The target is a GIY-YIG nuclease superfamily protein from Alphaproteobacteria.

Target sequence: MRVDESRCTAAYIMASRRHGTLYTGSALDLIPRVGDHKQGVGSKFVAKYGVTKLVWFEQFMSEARDREYEIKHWNRDWKVELIERSNPDWNDLFPVLSGAELPRRRSGS

Starting minibinder sequence: QSMADQLYDMLEVIFAMRRQSDGALRGFLIRLTFQAAGLLRKVNAFVQRGESSPAARREARELRRQLRQTRRNFRRAVREFRRVMRARQ

Predicted structure:
């Protein structure tokens, strides 16, 4: 795969809120897919339950669909642990990814 | 330089380049944002846990590997950005 032709293939988890309703998916291009979800046109489930925060993602070259299938069949506690391992506060990850916000620096050094 | 500081610095430059880019370069910069921001969250969470087990040492090595890959892609993005901007002059 060439750099100028690479896609952001990812498995991801959406949530309605901390410890709320979860939706697991995969996409060949994550940003427009999450945008669709946020606009209520991505999935009936997401639209019905307001599952619009992107709380976890992982990029893949080609295995995102397999990862989605694996995660989708986990019990809820495992999905919660996966989210909290990298995003303990359940922050919406989309504003940084979409370019709307810079990540806030931690103080120090 | 902590891993997190390197990622914060890269993300500032990536966003500046994104604002001036379109087409394939903008697409690559968006994907690079995913990589860098995703890694930054893993790094911050890892530091917050503060573990020192063999499993933690393996995780640290994997995070450093991902950082090296991210830096490589960042340098490529900078080169391509400079090429595109020069061609517009």
């Amino acid at each position: 795969m060439r750099v100028d032709e690479s896609r952001c293939t990812a498995a991801y988890i959406m949530a309605s809120r901390r410890h709320g309703t979860l939706y697991t998916g995969s996409a060949l291009d994550l940003i427009p897919r999450v945008g669709d979800h946020k606009q209520g046109v991505g999935s009936k489930f997401v639209a019905k339950y307001g599952v619009t925060k992107l709380v976890w993602f992982e990029q893949f070259m080609s295995e995102a669909r397999d990862r989605e299938y694996e995660i989708k069949h986990w019990n809820r506690d495992w999905k919660v642990e996966l989210i909290e391992r990298s995003n303990p506060d359940w922050n919406d990850l989309f504003p940084v990814l979409s370019g709307a916000e810079l990540p806030r620096r931690r103080s120090g050094s | 330089q902590s891993m997190a500081d390197q990622l914060y610095d890269m993300l500032e430059v990536i966003f500046a380049m994104r604002r001036q880019s379109d087409g394939a370069l903008r697409g690559f910069l968006i994907r690079l944002t995913f990589q860098a921001a995703g890694l930054l969250r893993k790094v911050n969470a890892f530091v917050q846990r503060g573990e020192s087990s063999p499993a933690a040492r393996r995780e640290a090595r994997e995070l450093r590997r991902q950082l090296r890959q991210t830096r490589r892609n960042f340098r490529r993005a900078v080169r391509e950005f400079r090429r595109v901007m020069r061609a517009r002059q």

All structures and binding effects here are predicted by computation, and none has been measured at the bench.

Round 1. With R18M in place, predicted binding falls. In the starting design, which serves as the baseline, R18 on binder helix 1 hydrogen-bonds to the backbone of target L97 and S98. Methionine is also long and flexible, but its side chain cannot donate a hydrogen bond. The variant has no reliable placement on the target, so the loss of those bonds is an inferred cause.

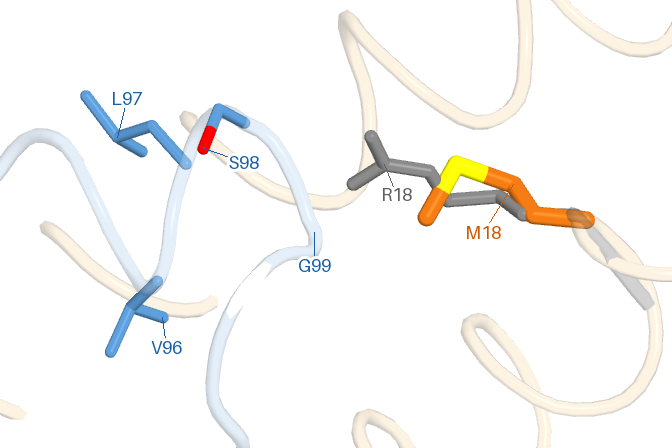
R18M overlaid on the baseline pose near target L97 and S98, with the old side chain in gray, the new one in orange and target residues in blue. Throughout, dashed lines are the polar contacts of just the one model drawn; the text counts only contacts that most of the models share.

Round 2 is the F15Y variant. Predicted verdict: impaired binder. F15, on binder helix 1, rests against target V96, G99, E101 and L102. Tyrosine adds only a hydroxyl, yet the modelled complex becomes uncertain. The site may have no room for a longer ring or no partner for its polar tip.

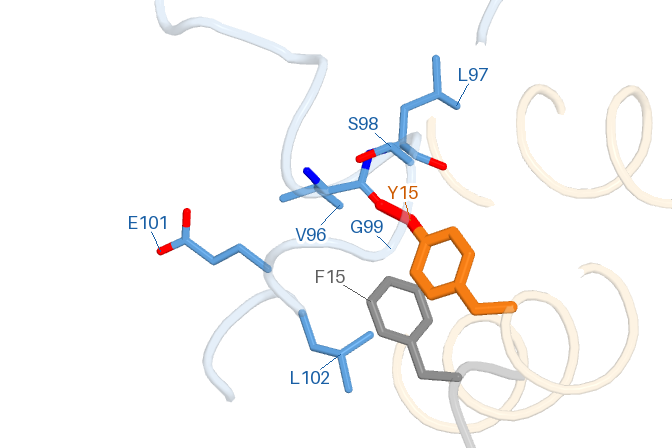
F15Y with target V96, G99, E101 and L102.

Round 3. In silico, R31E should lower affinity for the target. R31, on binder helix 2, lies along target S6, R7 and C8. Glutamate shortens the side chain and reverses its charge, and no dependable binding mode emerges. Either change could be responsible.

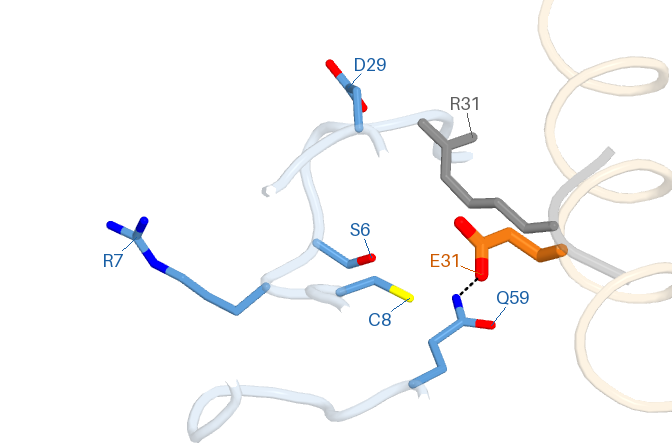
R31E with target S6, R7, C8, D29 and Q59.

Round 4. With R31H in place, computed binding drops, and again the binder cannot be placed with confidence. Histidine is mostly neutral, so the negative charge of glutamate cannot explain both results. Both replacements lack arginine's reach and positive charge, which may be what suits the stretch from target S6 to C8.

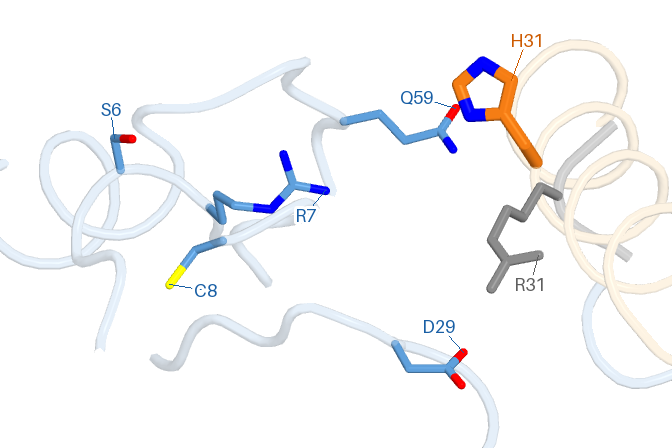
R31H beside target S6, R7 and C8.

Round 5 pairs F15A with N73D. Predicted verdict: impaired binder. Alanine removes the binder ring that meets target V96, G99, E101 and L102, while N73, on binder helix 3, has no consistent contact to lose. The variant's pose is unresolved. Lost packing is the simpler explanation, but an effect of aspartate on helix 3 cannot be excluded.

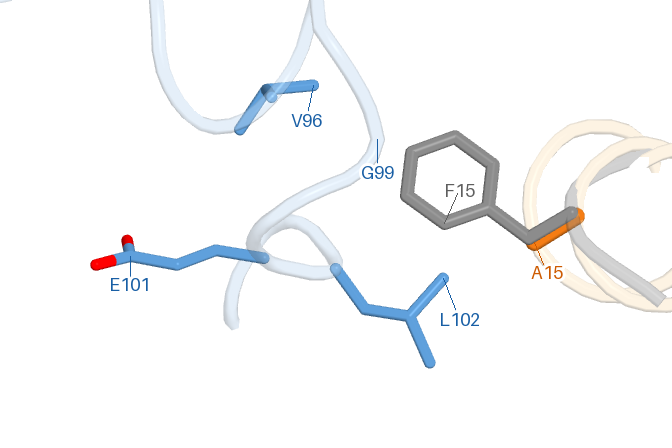
F15A overlaid on the baseline pose, with target V96, G99, E101 and L102.

Round 6. In silico, F15L together with Q48R should raise affinity greatly. Binder L15 keeps only target L102 from among the phenylalanine's partners. On helix 2, binder Q48 only grazes target P88 and R106, whereas R48 packs against P88 and forms a salt bridge with target D89. Elsewhere, binder E12 gains packing with target L102, and binder R49 with target R85.

The new charge pair is an attractive explanation, and leucine may also fit the target loop more easily than a rigid ring. Neither substitution is tested alone, so the credit belongs to the pair. Both enter the baseline.

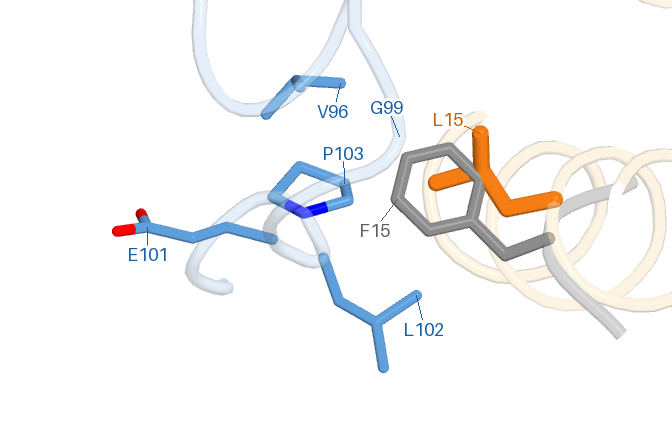
F15L with target V96, G99, E101, L102 and P103.

Round 7. With Q35Y and R76N in place, predicted binding falls sharply. Q35, on binder helix 2, makes a backbone hydrogen bond to target Q59, which Y35 merely brushes. On helix 3, binder R76 has a faint contact with target M1 that N76 does not sustain. A bulky ring might shift helix 2 enough to break the backbone bond, although the two effects cannot be separated.

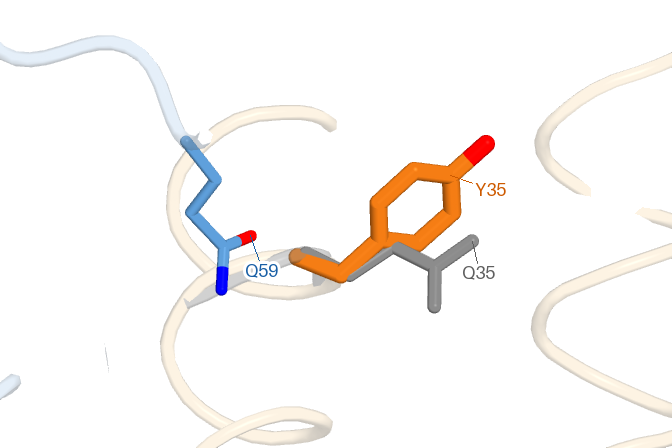
Q35Y beside target Q59.

Round 8 combines R18Y and T33F. Predicted verdict: severely impaired binder. In the baseline, binder R18 bonds to the backbone of target L97 and S98, and T33 on binder helix 2 sits against the same L97. The variant yields no trustworthy pose. Two aromatic rings may crowd this spot, and the missing arginine is a suspect too, as in round 1.

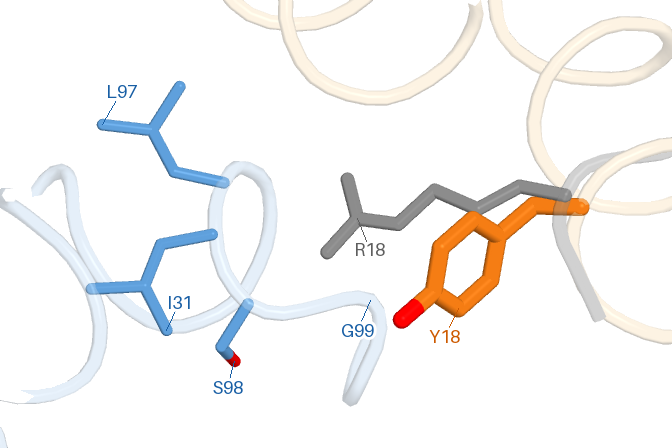
R18Y overlaid on the baseline pose, with target I31, L97, S98 and G99.

Round 9. In silico, F28Y should leave affinity about where it is. F28, on binder helix 2, leans on target M1 in the current baseline, and Y28 does the same. The ring seems to supply the contact, with the hydroxyl neither helping nor interfering. The baseline keeps F28.

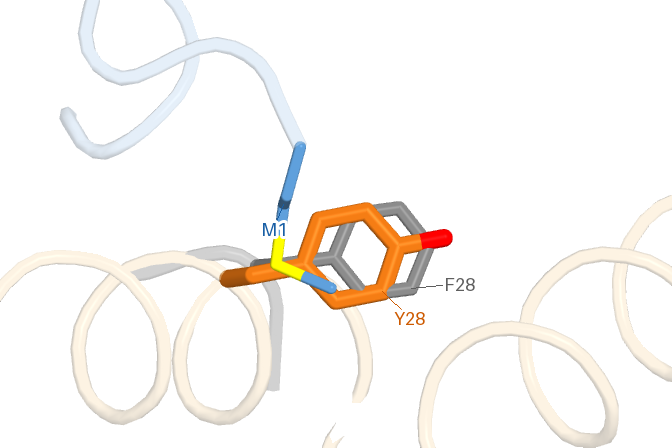
F28Y beside target M1.

Round 10. With R18F and A24L in place, modelled binding falls steeply. Phenylalanine cannot reproduce the hydrogen bonds from binder R18 to target L97 and S98. A24, on binder helix 2, has no lasting target contact, and the variant's structure is too uncertain to show what leucine does there. The result fits a need for arginine at 18 without clearing A24L.

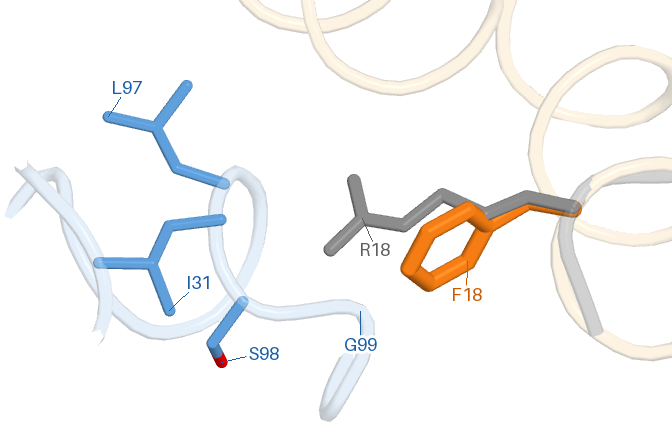
R18F superimposed on the baseline pose near target I31, L97, S98 and G99.

Round 11 is the variant carrying L15M and R18T. Predicted verdict: much weaker binder. Both changes are on helix 1, where binder L15 meets target L102 and binder R18 reaches the backbone of target L97 and S98. No convincing complex is found. Methionine is a fairly mild replacement for leucine, so suspicion falls mainly on threonine, which is probably too short to bond where arginine does.

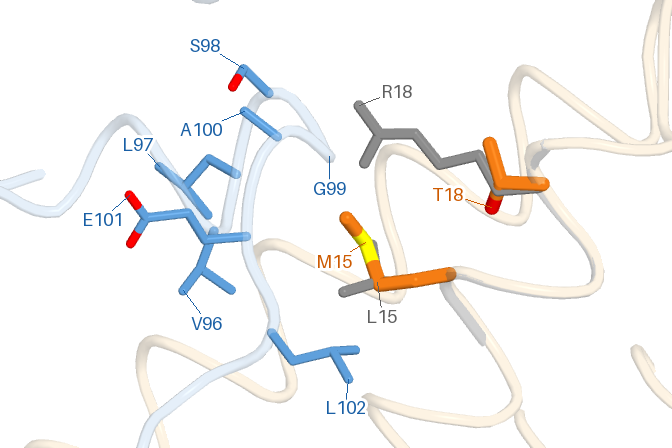
L15M and R18T overlaid on the baseline pose, with target V96 through L102.

Round 12. In silico, Y8W should lower affinity substantially. Y8, on binder helix 1, lies against target P103, R104 and R105 and hydrogen-bonds to the backbone of R104 and R106. W8 still packs, now with target L102, P103 and R105, but bonds to the backbone of P103 instead. Aromatic bulk alone appears insufficient, and the shape and hydroxyl of tyrosine may match this stretch better.

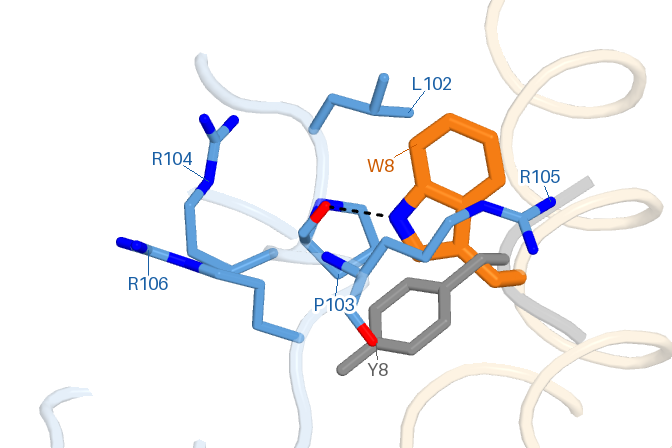
Y8W with target L102 through R106.

Round 13. With D5S and L15Q in place, predicted binding falls. Position 5 on binder helix 1 only skims target R105, as either aspartate or serine. Binder Q15 retains the contact with target L102, adds G99 and hydrogen-bonds to the backbone of V96 and E101. Meanwhile binder F34 loses its packing against target F57.

Extra hydrogen bonds need not improve a design. Burying an amide means stripping away its water, which may cost more than the bonds return. The lost aromatic contact or the removal of the charge at binder position 5 could also contribute.

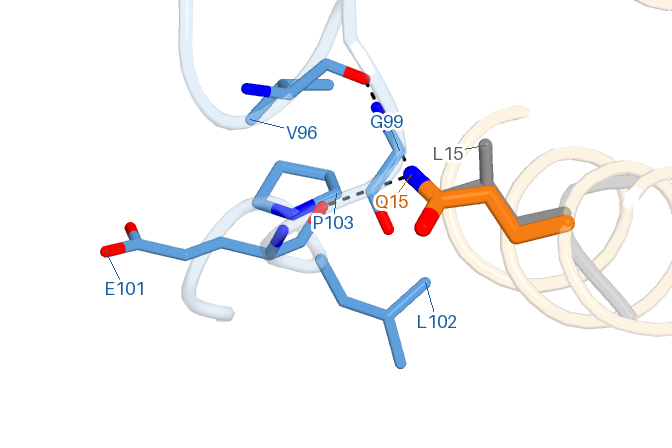
L15Q with target V96, G99, E101 and L102.

Round 14 is the K42T variant. Predicted verdict: impaired binder. K42, on binder helix 2, makes only marginal contact with target S86, as does T42, so the contacts do not explain the decline. One possibility is that β-branched threonine is less comfortable in a helix than lysine.

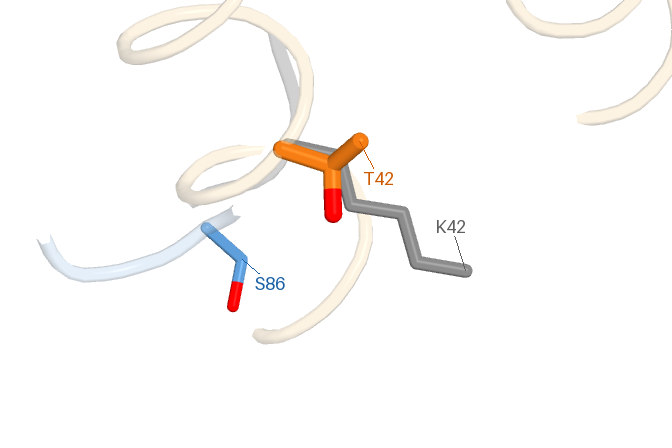
K42T beside target S86.

Round 15. In silico, G38L should cut affinity heavily. G38, on binder helix 2, lies just within reach of target F57, and with leucine there the binder has no well-defined position on the target. Glycine may let the helix approach closely, in which case a light contact reflects a lack of space for a large side chain.

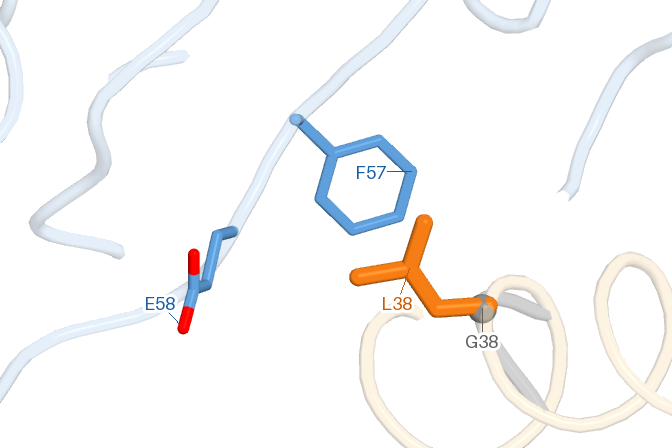
G38L overlaid on the baseline pose, with target F57 and E58.

Round 16. With Y8D in place, computed binding falls a long way. Aspartate might seem a good partner for target R104, R105 and R106, but the variant produces no credible pose. It lacks the ring that covers target P103 to R105 and probably cannot reach the same backbone groups. Taken with round 12, this suggests that the site depends on both the packing and the bonding geometry of tyrosine.

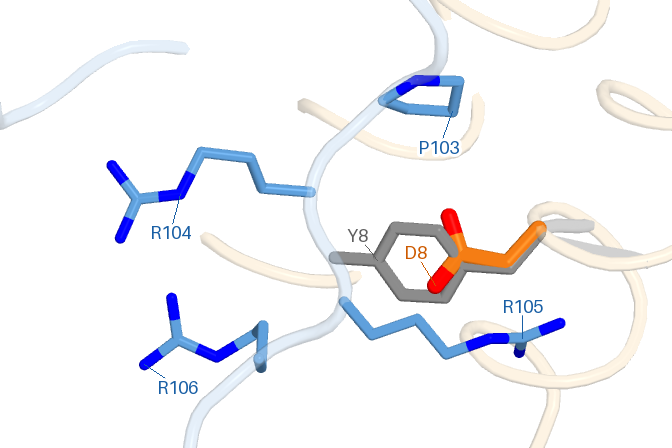
Y8D superimposed on the baseline pose near target P103 through R106.

Round 17 joins L11W with R18W. Predicted verdict: severely impaired binder. On helix 1 of the baseline, L11 touches target P103 and R18 bonds to the backbone of target L97 and S98. Where the tryptophans would sit is unclear, since the complex is not reliably modelled. Crowding near target P103 may add to the loss of the arginine's bonds, but L11W is not tested by itself.

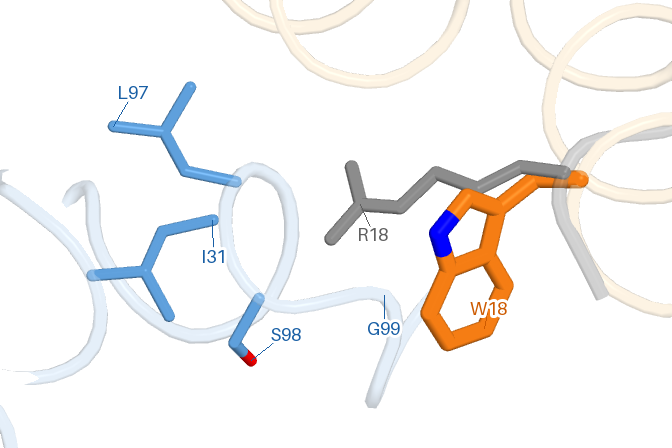
R18W overlaid on the baseline pose, with target I31, L97, S98 and G99.

Round 18. In silico, R41W should raise affinity by a wide margin. R41, on binder helix 2, contacts target S86 and L93 and hydrogen-bonds to N87. W41 instead settles against target F57, L93, V96 and L97. The broad indole probably shields this hydrophobic patch from water better than a charged side chain can.

Binder R31 also picks up packing with target C8. Binder T33 loses its contact with target L97, and binder Q35 its backbone bond to target Q59, so that bond appears dispensable here and may not fully explain round 7. R41W joins the baseline.

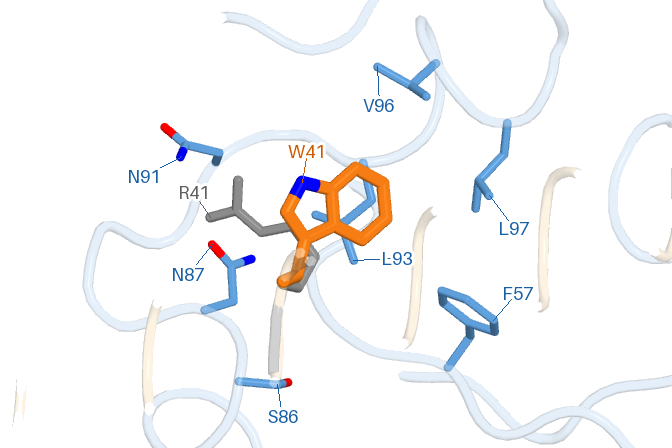
R41W with target F57, S86, N87, L93, V96 and L97.

Round 19. With A24Y in place, predicted binding stays roughly level. Binder A24 sits at the fringe of target M1 and E5, and Y24 makes a backbone hydrogen bond to E5. A bond at this probably exposed edge may be worth little more than the bonds to water it replaces. The substitution is not carried forward.

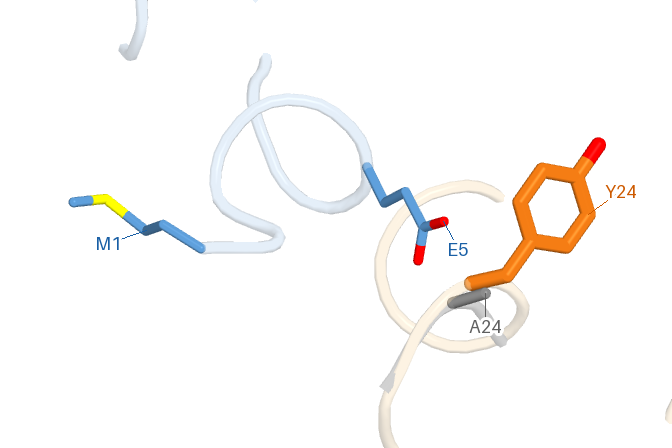
A24Y with target M1 and E5.

The best design is the baseline from round 18, which carries F15L, R41W and Q48R. It is predicted to bind far better than the starting design, and its interface is modelled with confidence.

Final sequence: QSMADQLYDMLEVILAMRRQSDGALRGFLIRLTFQAAGLLWKVNAFVRRGESSPAARREARELRRQLRQTRRNFRRAVREFRRVMRARQ

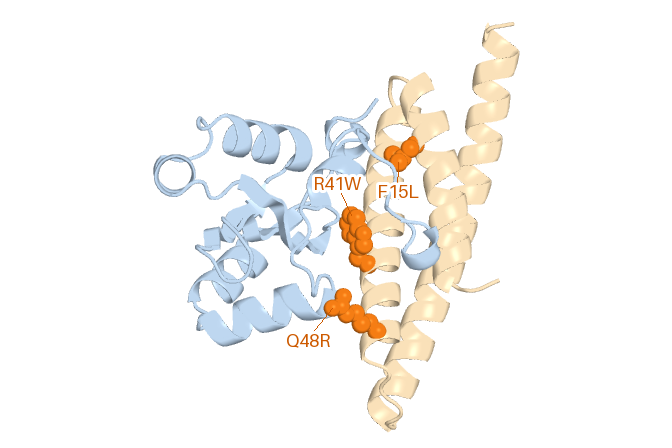
The whole final complex, with the target in pale blue, the binder in pale orange and the side chains of binder L15, W41 and R48 as orange spheres.

The predictions favor a binder that covers the target's hydrophobic surface with aromatic side chains from helix 2. Binder W41, the one gain traced to a single substitution, lies on target F57, L93, V96 and L97. Binder F34, never varied, covers target C8, L30, I31, F57 and L97. Charged residues flank this center. Binder R48 pairs with target D89, and binder E51 and E59 pair with target R85 in the final model, although binder R48 and R49 also sit near like charges, target R106 and R85 respectively. On the other flank, binder R31 bonds to the backbone of target D4 and packs against E5 and C8.

On helix 1, the predictions favor side chains that reach the target's backbone: tyrosine at 8 for target R104, and arginine at 18 for target L97 and S98. Every variant lacking either fares worse, though most changes at 18 come with a second substitution. Between them, binder L11 and L15 supply nonpolar contact with target P103 and L102, and binder D9 pairs with target R105. Leucine is the best-supported choice at 15, with the caveat that its gain is shared with Q48R.

The predictions argue against replacing binder Y8 or R18, and against tyrosine at 15, glutamate or histidine at 31, a bulky residue such as leucine at 38, and threonine at 42. Alanine or glutamine at 15 and tyrosine at 35 are suspect on the evidence of paired substitutions only. Tyrosine at the peripheral binder positions 24 and 28 is tolerated but brings no predicted gain.